# A nanobody on the helix and strand of a DUF302 protein

The surface covered by this nanobody consists mainly of a helix and a neighbouring strand of a bacterial DUF302 domain-containing protein. It mixes acidic, basic and hydrophobic side chains.

Target sequence: MDLQTPYAFGKTVQSSFEETETKVRKELLQEGFGILTEIDVSRKFKEKLDRNFRKYVILGACNPAMAWEAFARELNIGTLLPCNVVVYETDDGSTAVMIMDPVAALALIGNPEISQLAGKVREKMERVLSVL

Starting nanobody: QVQLQESGGGLVQAGGSLRLSCTASGRTISDYYMGWFRQAPGKEREFVATVSSIGGDTDYADSVKGRFTISRDNAKNTVYLQMNSLKPEDTAVYYCAATFSRYARKEKLYVYWGQGTQVTVSS

The two are predicted to dock like this:
Amino acid sequence: MDLQTPYAFGKTVQSSFEETETKVRKELLQEGFGILTEIDVSRKFKEKLDRNFRKYVILGACNPAMAWEAFARELNIGTLLPCNVVVYETDDGSTAVMIMDPVAALALIGNPEISQLAGKVREKMERVLSVL
Amino acid sequence: QVQLQESGGGLVQAGGSLRLSCTASGRTISDYYMGWFRQAPGKEREFVATVSSIGGDTDYADSVKGRFTISRDNAKNTVYLQMNSLKPEDTAVYYCAATFSRYARKEKLYVYWGQGTQVTVSS
């Protein structure tokens, strides 16, 4: 099932949380995106608040060549990067994968060269989603 | 896509030390969780240690905690297992492996495996 917000796009899949996260990492790497950061949100809420939260991970995905081009055009773009991909368990036991929409988010910069680069990133992310 | 080659195995007396190396080719190990597993004769392969792709976090099987240390050197594309205070029950073939998954105790999620190196600990 395809999902969209003003700032993100993705889908739900029937695979488990763990299988889906593993496949997301693999498919991102095949499109040139390594994971630079990872935040296990469920674990953080348990550690900091002693509260249970659904399985939820934030992965900071980065394509180094595209990031290099982005920083060359807008040094402060690091406040909007890396591109976050989130994986979480839904209420019905399926798994959601949601990706920050770089076209929408980076439009705030107002730079056509950044918007063009964002379009290329979105195409790669759409390919990642298509094989999940 | 990733080829893994273990080295450094051999015969060692109980109480001794040995360092295993695992050199990767084909791709850098920087994007993978790396792990060591071992299989004694007639037993199932078991988890030994893992080191994360980000931040260098480590995890160990209870049977080796305090005696074994996993480390990685991404510049040399190599993972190490330092084994101290060895016991005869550590005798096994040791395998290096790589996974995309942060659930790195789970053998079934590892996708690249070395051929293994024999460690024999005599009493």
């Amino acid at each position: 099932m395809d999902l969209q917000t003003p700032y993100a796009f993705g889908k739900t899949v029937q695979s488990s949380f763990e299988e889906t996260e593993t496949k997301v990492r693999k498919e991102l790497l095949q499109e040139g995106f390594g994971i630079l950061t990872e935040i296990d949100v469920s674990r953080k809420f348990k550690e900091k608040l002693d509260r249970n939260f659904r399985k939820y991970v934030i992965l900071g995905a980065c394509n180094p060549a595209m990031a290099w081009e982005a920083f060359a055009r807008e040094l402060n773009i690091g406040t909007l990067l890396p591109c976050n991909v989130v994986v979480y368990e839904t209420d019905d036991g399926s798994t959601a994968v949601m990706i920050m929409d770089p076209v929408a988010a980076l439009a705030l910069i107002g730079n056509p060269e950044i918007s063009q680069l964002a379009g290329k990133v979105r195409e790669k992310m759409e390919r990642v989603l298509s094989v999940l | 896509q990733v080829q893994l080659q273990e080295s450094g195995g051999g015969l060692v007396q109980a109480g001794g030390s040995l360092r295993l190396s695992c050199t990767a080719s084909g791709r850098t190990i920087s994007d993978y969780y790396m792990g060591w597993f071992r299989q004694a004769p007639g037993k199932e392969r078991e988890f030994v240690a893992t080191v994360s792709s980000i931040g260098g976090d480590t995890d160990y099987a209870d049977s080796v905690k305090g005696r074994f240390t996993i480390s990685r050197d991404n510049a040399k594309n190599t993972v190490y297992l330092q084994m101290n205070s060895l016991k005869p029950e550590d005798t096994a073939v040791y395998y290096c492996a790589a996974t995309f998954s942060r659930y790195a105790r789970k053998e079934k999620l590892y996708v690249y495996w070395g051929q293994g190196t024999q460690v024999t600990v005599s009493s």

Numbering runs sequentially along each chain, without an antibody scheme. The binder's CDR3 lies against the target helix from E18 to L29 and reaches D40. CDR1 meets the target's L29 and E38, and CDR2 rests on the strand from I35 to E38. Every structure here, and every gain, loss or tie, is estimated by computation rather than measured. Each mutant is made from, and compared with, the running best, initially the starting nanobody.

## 1. Y33N, I54Y and K106E

The binder's Y33, in CDR1, hydrogen-bonds to the target's E38. Its I54, in CDR2, lies along target residues I35 to E38, and K106, in CDR3, grazes the target's E18. The mutant is disfavored by the calculation and has no reliable pose. A glutamate near E18 could be repelled, but the three edits cannot be separated.

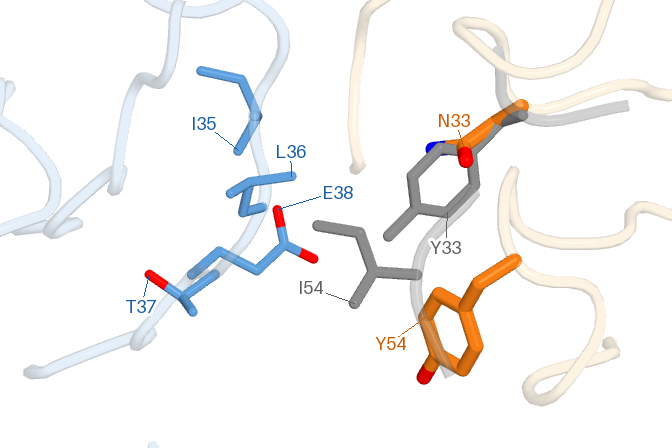
I54Y and Y33N near the target's I35, L36, T37 and E38, with old side chains gray, new ones orange and target residues blue. Here and below, any dashes link polar atoms that lie close in one sampled model; the text follows the consensus of the predictions, so the two can differ.

## 2. R27G

R27, in the binder's CDR1, only brushes the target's L29. Predicted binding is about the same, and the edit is not kept. Glycine makes no lasting contact, and the binder's Y103 loses its hydrogen bond to the target's E21. The arginine seems to contribute little.

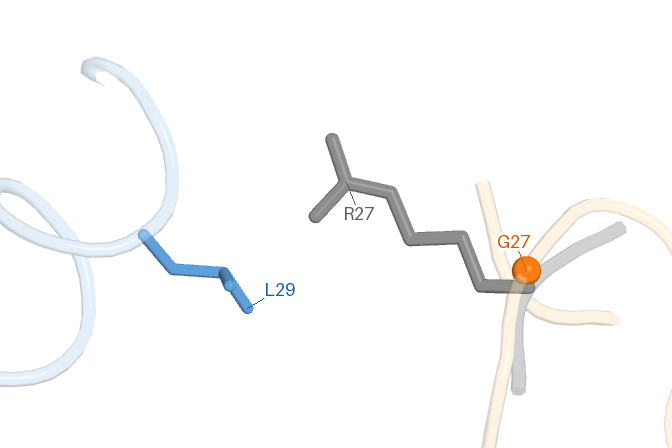
R27G beside the target's L29.

## 3. Y33N, E107A and V111M

The binder's Y33 bonds to the target's E38, while E107 and V111, in CDR3, have no persistent target contacts. Predicted affinity falls, and no trustworthy pose emerges. Shortening Y33 may cost its hydrogen bond, although the other edits could also disturb the shape of CDR3.

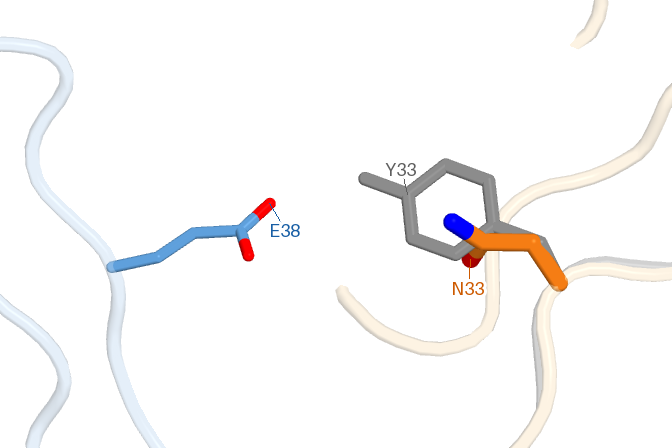
Y33N with the target's E38.

## 4. Y33I, S101T and R102M

Besides Y33, this mutant alters two CDR3 residues. S101 hydrogen-bonds to the target's T22, and R102 forms salt bridges with the target's E21 and D40, close to the like-charged R25. It is inferior by the score, with an uncertain placement. Isoleucine and methionine cannot reproduce the polar contacts they replace, but no single edit can be blamed.

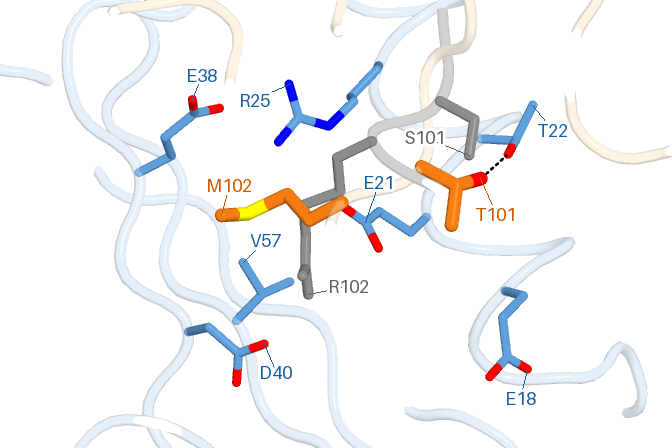
R102M and S101T among the target's E18, E21, T22, R25, E38, D40 and V57.

## 5. R102H

Here the binder's R102, which pairs with the target's E21 and D40, changes alone. The edit is predicted to diminish binding and leaves no dependable pose. Histidine is shorter and mostly uncharged at neutral pH, so it probably cannot bridge the two carboxylates.

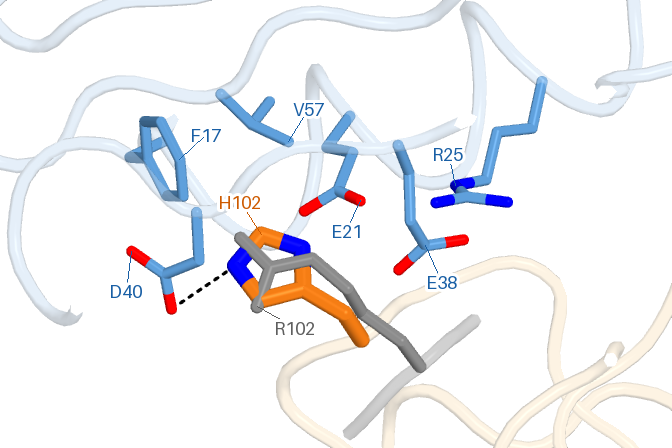
R102H amid the target's F17, E21, R25, E38, D40 and V57.

## 6. Y32I, Y33L and F100E

The binder's Y32 leans on the target's L29, and Y33 bonds to E38. F100, in CDR3, rests against the target's R25, K26 and L29. Predicted binding is weaker, and the pose is unresolved. Although glutamate might seem suited to the basic neighbours, removing three aromatic rings together may sacrifice too much packing.

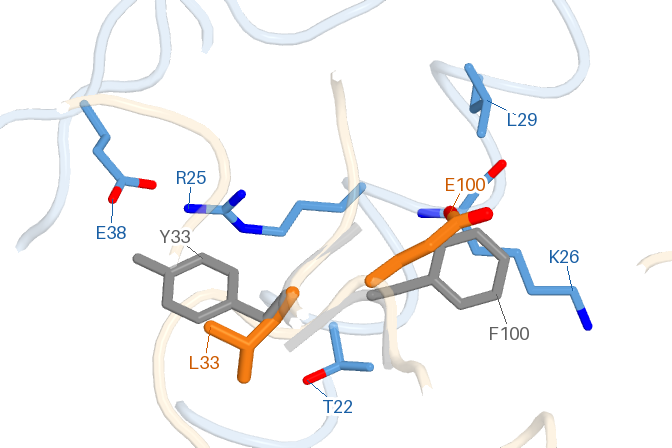
F100E and Y33L, superimposed on the earlier pose, with the target's T22, R25, K26, L29 and E38.

## 7. R102Y

Tyrosine replaces the binder arginine that links the target's E21 and D40. The calculation disfavors the mutant and finds no convincing pose. Tyrosine offers length and a hydrogen-bond donor, which suggests that these are insufficient without a positive charge.

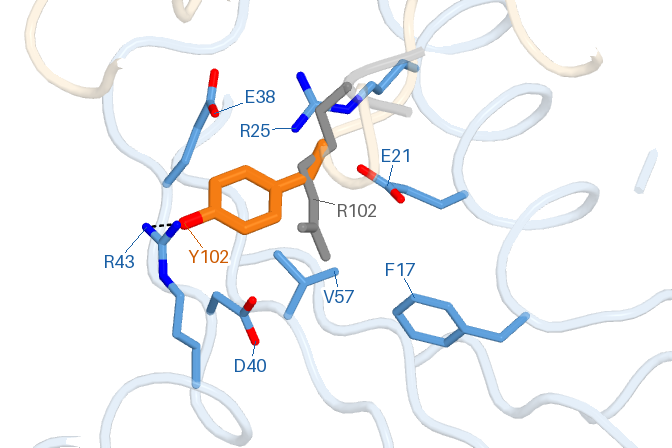
R102Y with the target's F17, E21, R25, E38, D40, R43 and V57.

## 8. I54L

The binder's I54 contacts I35, L36, T37 and E38 on the target strand. With its isomer leucine, predicted affinity drops and the placement becomes unreliable. Size and hydrophobicity hardly change, so isoleucine's branching near the backbone may matter to the fit.

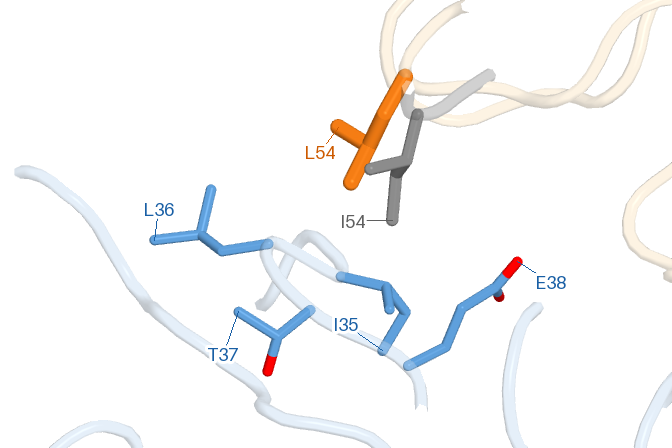
I54L along the target's I35, L36, T37 and E38.

## 9. R27L

Leucine takes the place of the binder's R27, at the fringe of the target's L29. The calculation finds little difference, and the starting design remains the running best. Leucine forms no stable contact, and the bond from the binder's Y103 to the target's E21 again disappears. Position 27 appears too peripheral to benefit from a hydrophobic group.

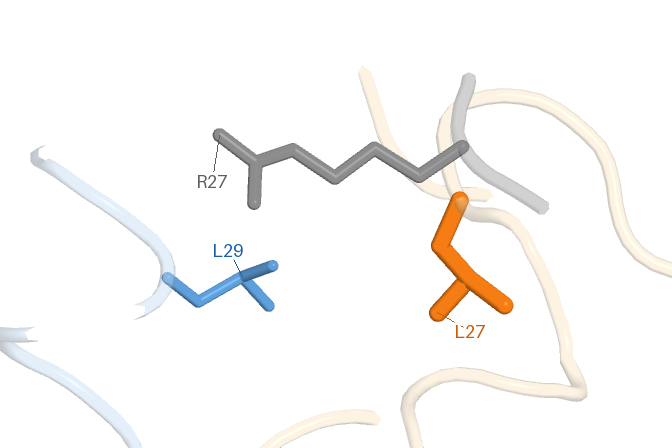
R27L next to the target's L29.

## 10. F100L, R102L and Y103F

All three binder residues face the target helix. F100 covers R25, K26 and L29, R102 pairs with E21 and the strand's D40, and Y103 touches E18 and hydrogen-bonds to E21. The mutant scores as inferior, without a credible pose. Losing the arginine could suffice to explain this, and removing the tyrosine hydroxyl may compound it.

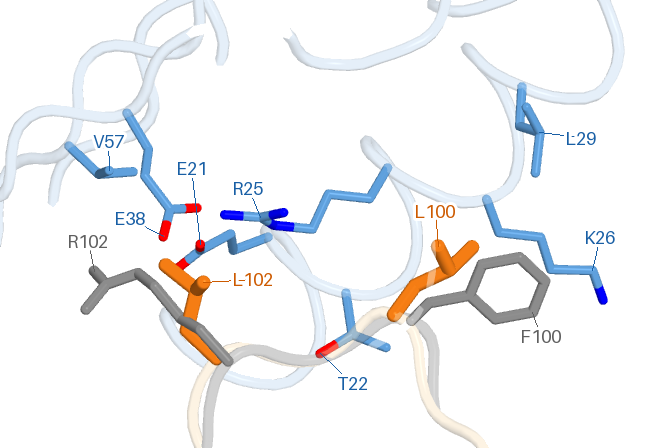
R102L and F100L, overlaid on the earlier pose, with the target's E21, T22, R25, K26, L29, E38 and V57.

## 11. R102T

A small polar residue replaces the binder's R102, the partner of the target's E21 and D40. Binding is predicted to weaken, and the pose is again in doubt. Threonine lacks both reach and charge. Taken with histidine and tyrosine, it implies that the salt bridges outweigh any repulsion from the target's R25.

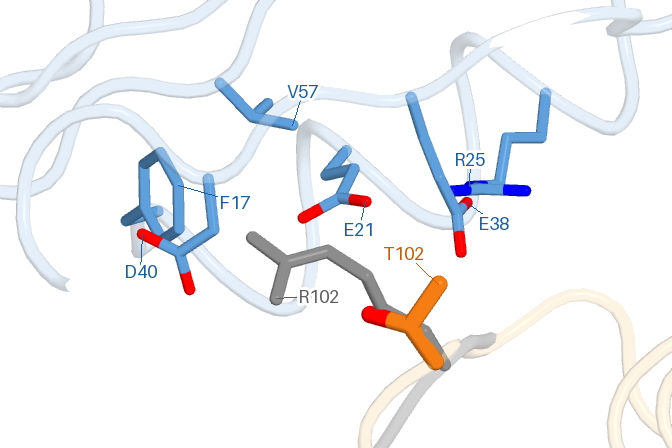
R102T, placed on the earlier pose, among the target's F17, E21, R25, E38, D40 and V57.

## 12. F100V

The ring of the binder's F100 lies against the target's R25, K26 and L29. The edit is favored by the calculation, and this mutant becomes the running best. Valine keeps R25 and K26 but gives up L29. Lost contact does not itself explain a gain, though a compact side chain may let CDR3 settle more comfortably on the helix.

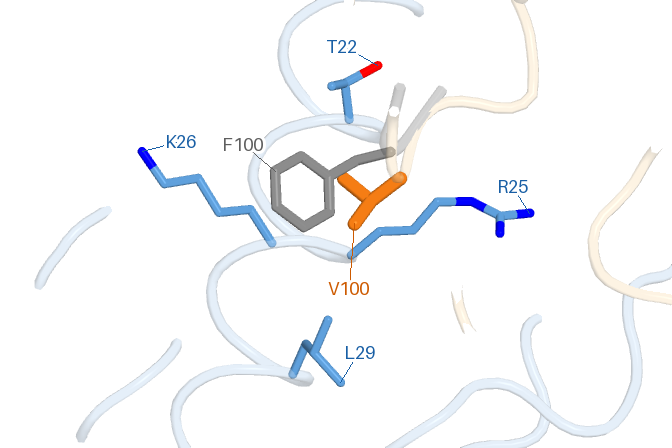
F100V facing the target's T22, R25, K26 and L29.

## 13. V100L

The binder's new V100 sits against the target's R25 and K26. Predicted affinity falls with leucine, so valine stays. Leucine touches the same residues, but the binder's K106 loses a salt bridge to the target's E18. The longer side chain may shift the loop enough to break that pairing.

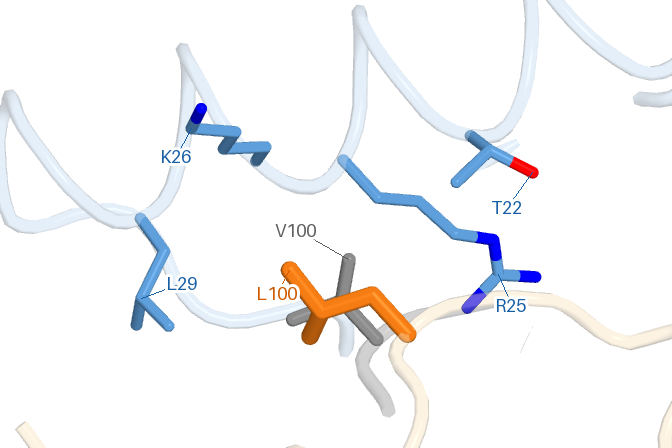
V100L near the target's T22, R25, K26 and L29.

## 14. L109Y

L109, in the binder's CDR3, makes only glancing contact with the target's T22. Predicted binding is much stronger, and the edit joins F100V in the running best. Tyrosine packs against the target's E18 and T22 and hydrogen-bonds to E18, while the binder's R102 gains packing against R25. A ring tipped with a hydroxyl probably suits this polar stretch of helix by supplying both coverage and a donor.

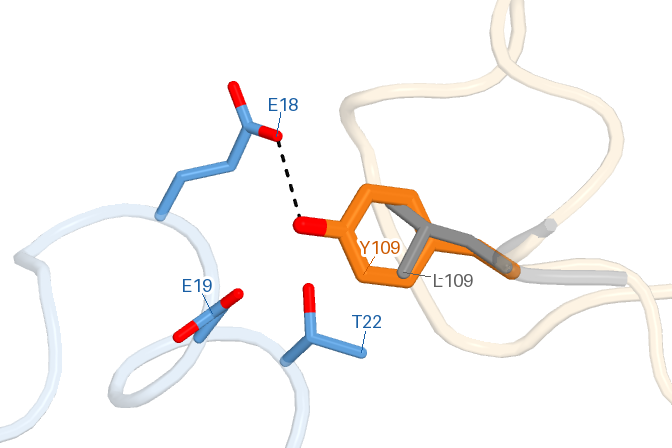
L109Y with the target's E18, E19 and T22.

## 15. S30D, S53R and I54Y

The binder's S30 (CDR1) and S53 (CDR2) have no regular target partners, whereas I54 rests on the strand. The combination is predicted to diminish binding greatly and is discarded. D30 remains out of contact. R53 forms a salt bridge with the target's E38, packs against I35 and bonds to its backbone, but approaches the positive R25. Y54 merely skims I35. The binder also loses Y33's bond to E38 and R102's packing against R25. Lost strand packing and charge repulsion plausibly outweigh the new bonds.

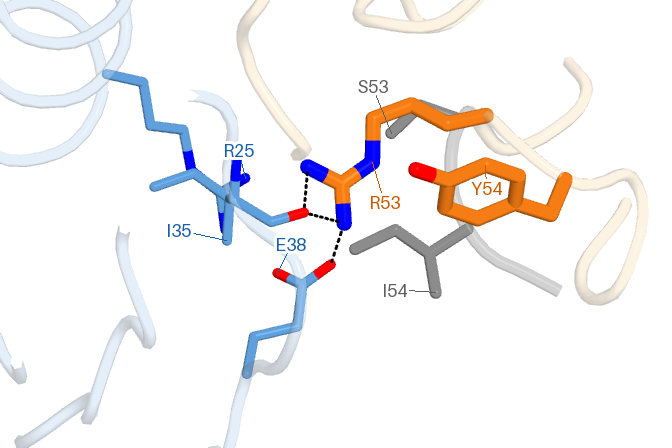
I54Y and S53R with the target's R25, I35 and E38, the old binder overlaid on the new pose.

## 16. D31W, Y33N and V111D

The binder's D31, in CDR1, touches the target's L29, Y33 bonds to E38, and V111 has no settled contact. The mutant is superior by the score, and all three edits are kept. W31 spreads across the target's L29, G34, I35, L36 and P64, and D111 forms a salt bridge with K26. N33 has no lasting contact. Elsewhere, the binder's V100 gains a backbone hydrogen bond to the target's R25, R102 packs against E38, and Y109 against E19.

Covering a hydrophobic patch and pairing a charge are both plausible gains, but neither is isolated. Y33N also appears in two disfavored mutants, so it may be merely tolerated here.

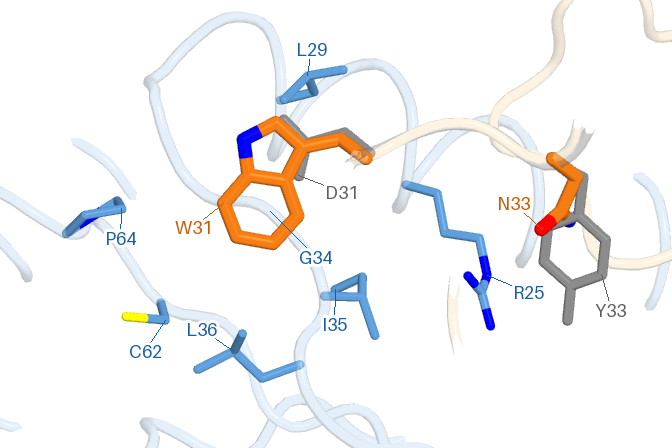
D31W and Y33N with the target's R25, L29, G34, I35, L36, C62 and P64.

## The resulting design

The best design overall carries D31W, Y33N, F100V, L109Y and V111D. Its predicted binding is far stronger than that of the starting nanobody, and its interface is modelled with confidence.

Final sequence: QVQLQESGGGLVQAGGSLRLSCTASGRTISWYNMGWFRQAPGKEREFVATVSSIGGDTDYADSVKGRFTISRDNAKNTVYLQMNSLKPEDTAVYYCAATVSRYARKEKYYDYWGQGTQVTVSS

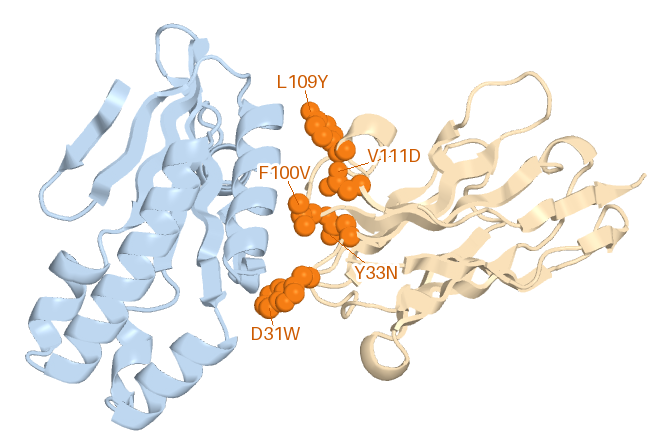
The final complex, with the target pale blue, the binder pale orange and side chains changed from the start as orange spheres.

## What this target wants from a binder

Along the helix, the predictions favor arginine at binder position 102 to bridge the target's E21 and D40, compact valine at 100 against R25 and K26, and tyrosine at 109 to cover T22 and bond to E18. The binder's S101, Y103 and K106 add polar contacts to the target's T22, E21 and E18, respectively, though none is tested alone.

Toward the strand, they favor isoleucine at binder position 54, with Y32 beside the target's L29. Tryptophan at 31 on the hydrophobic patch and aspartate at 111 opposite the target's K26 are supported only as a set with Y33N. In that setting a hydrogen bond from position 33 is dispensable, and position 27 matters little in the starting design.

The predictions argue against neutral replacements for the binder's R102, leucine or phenylalanine in place of V100, and leucine at 54. They also disfavor the combination that brings arginine at 53 near the target's R25 while surrendering I54's packing on the strand.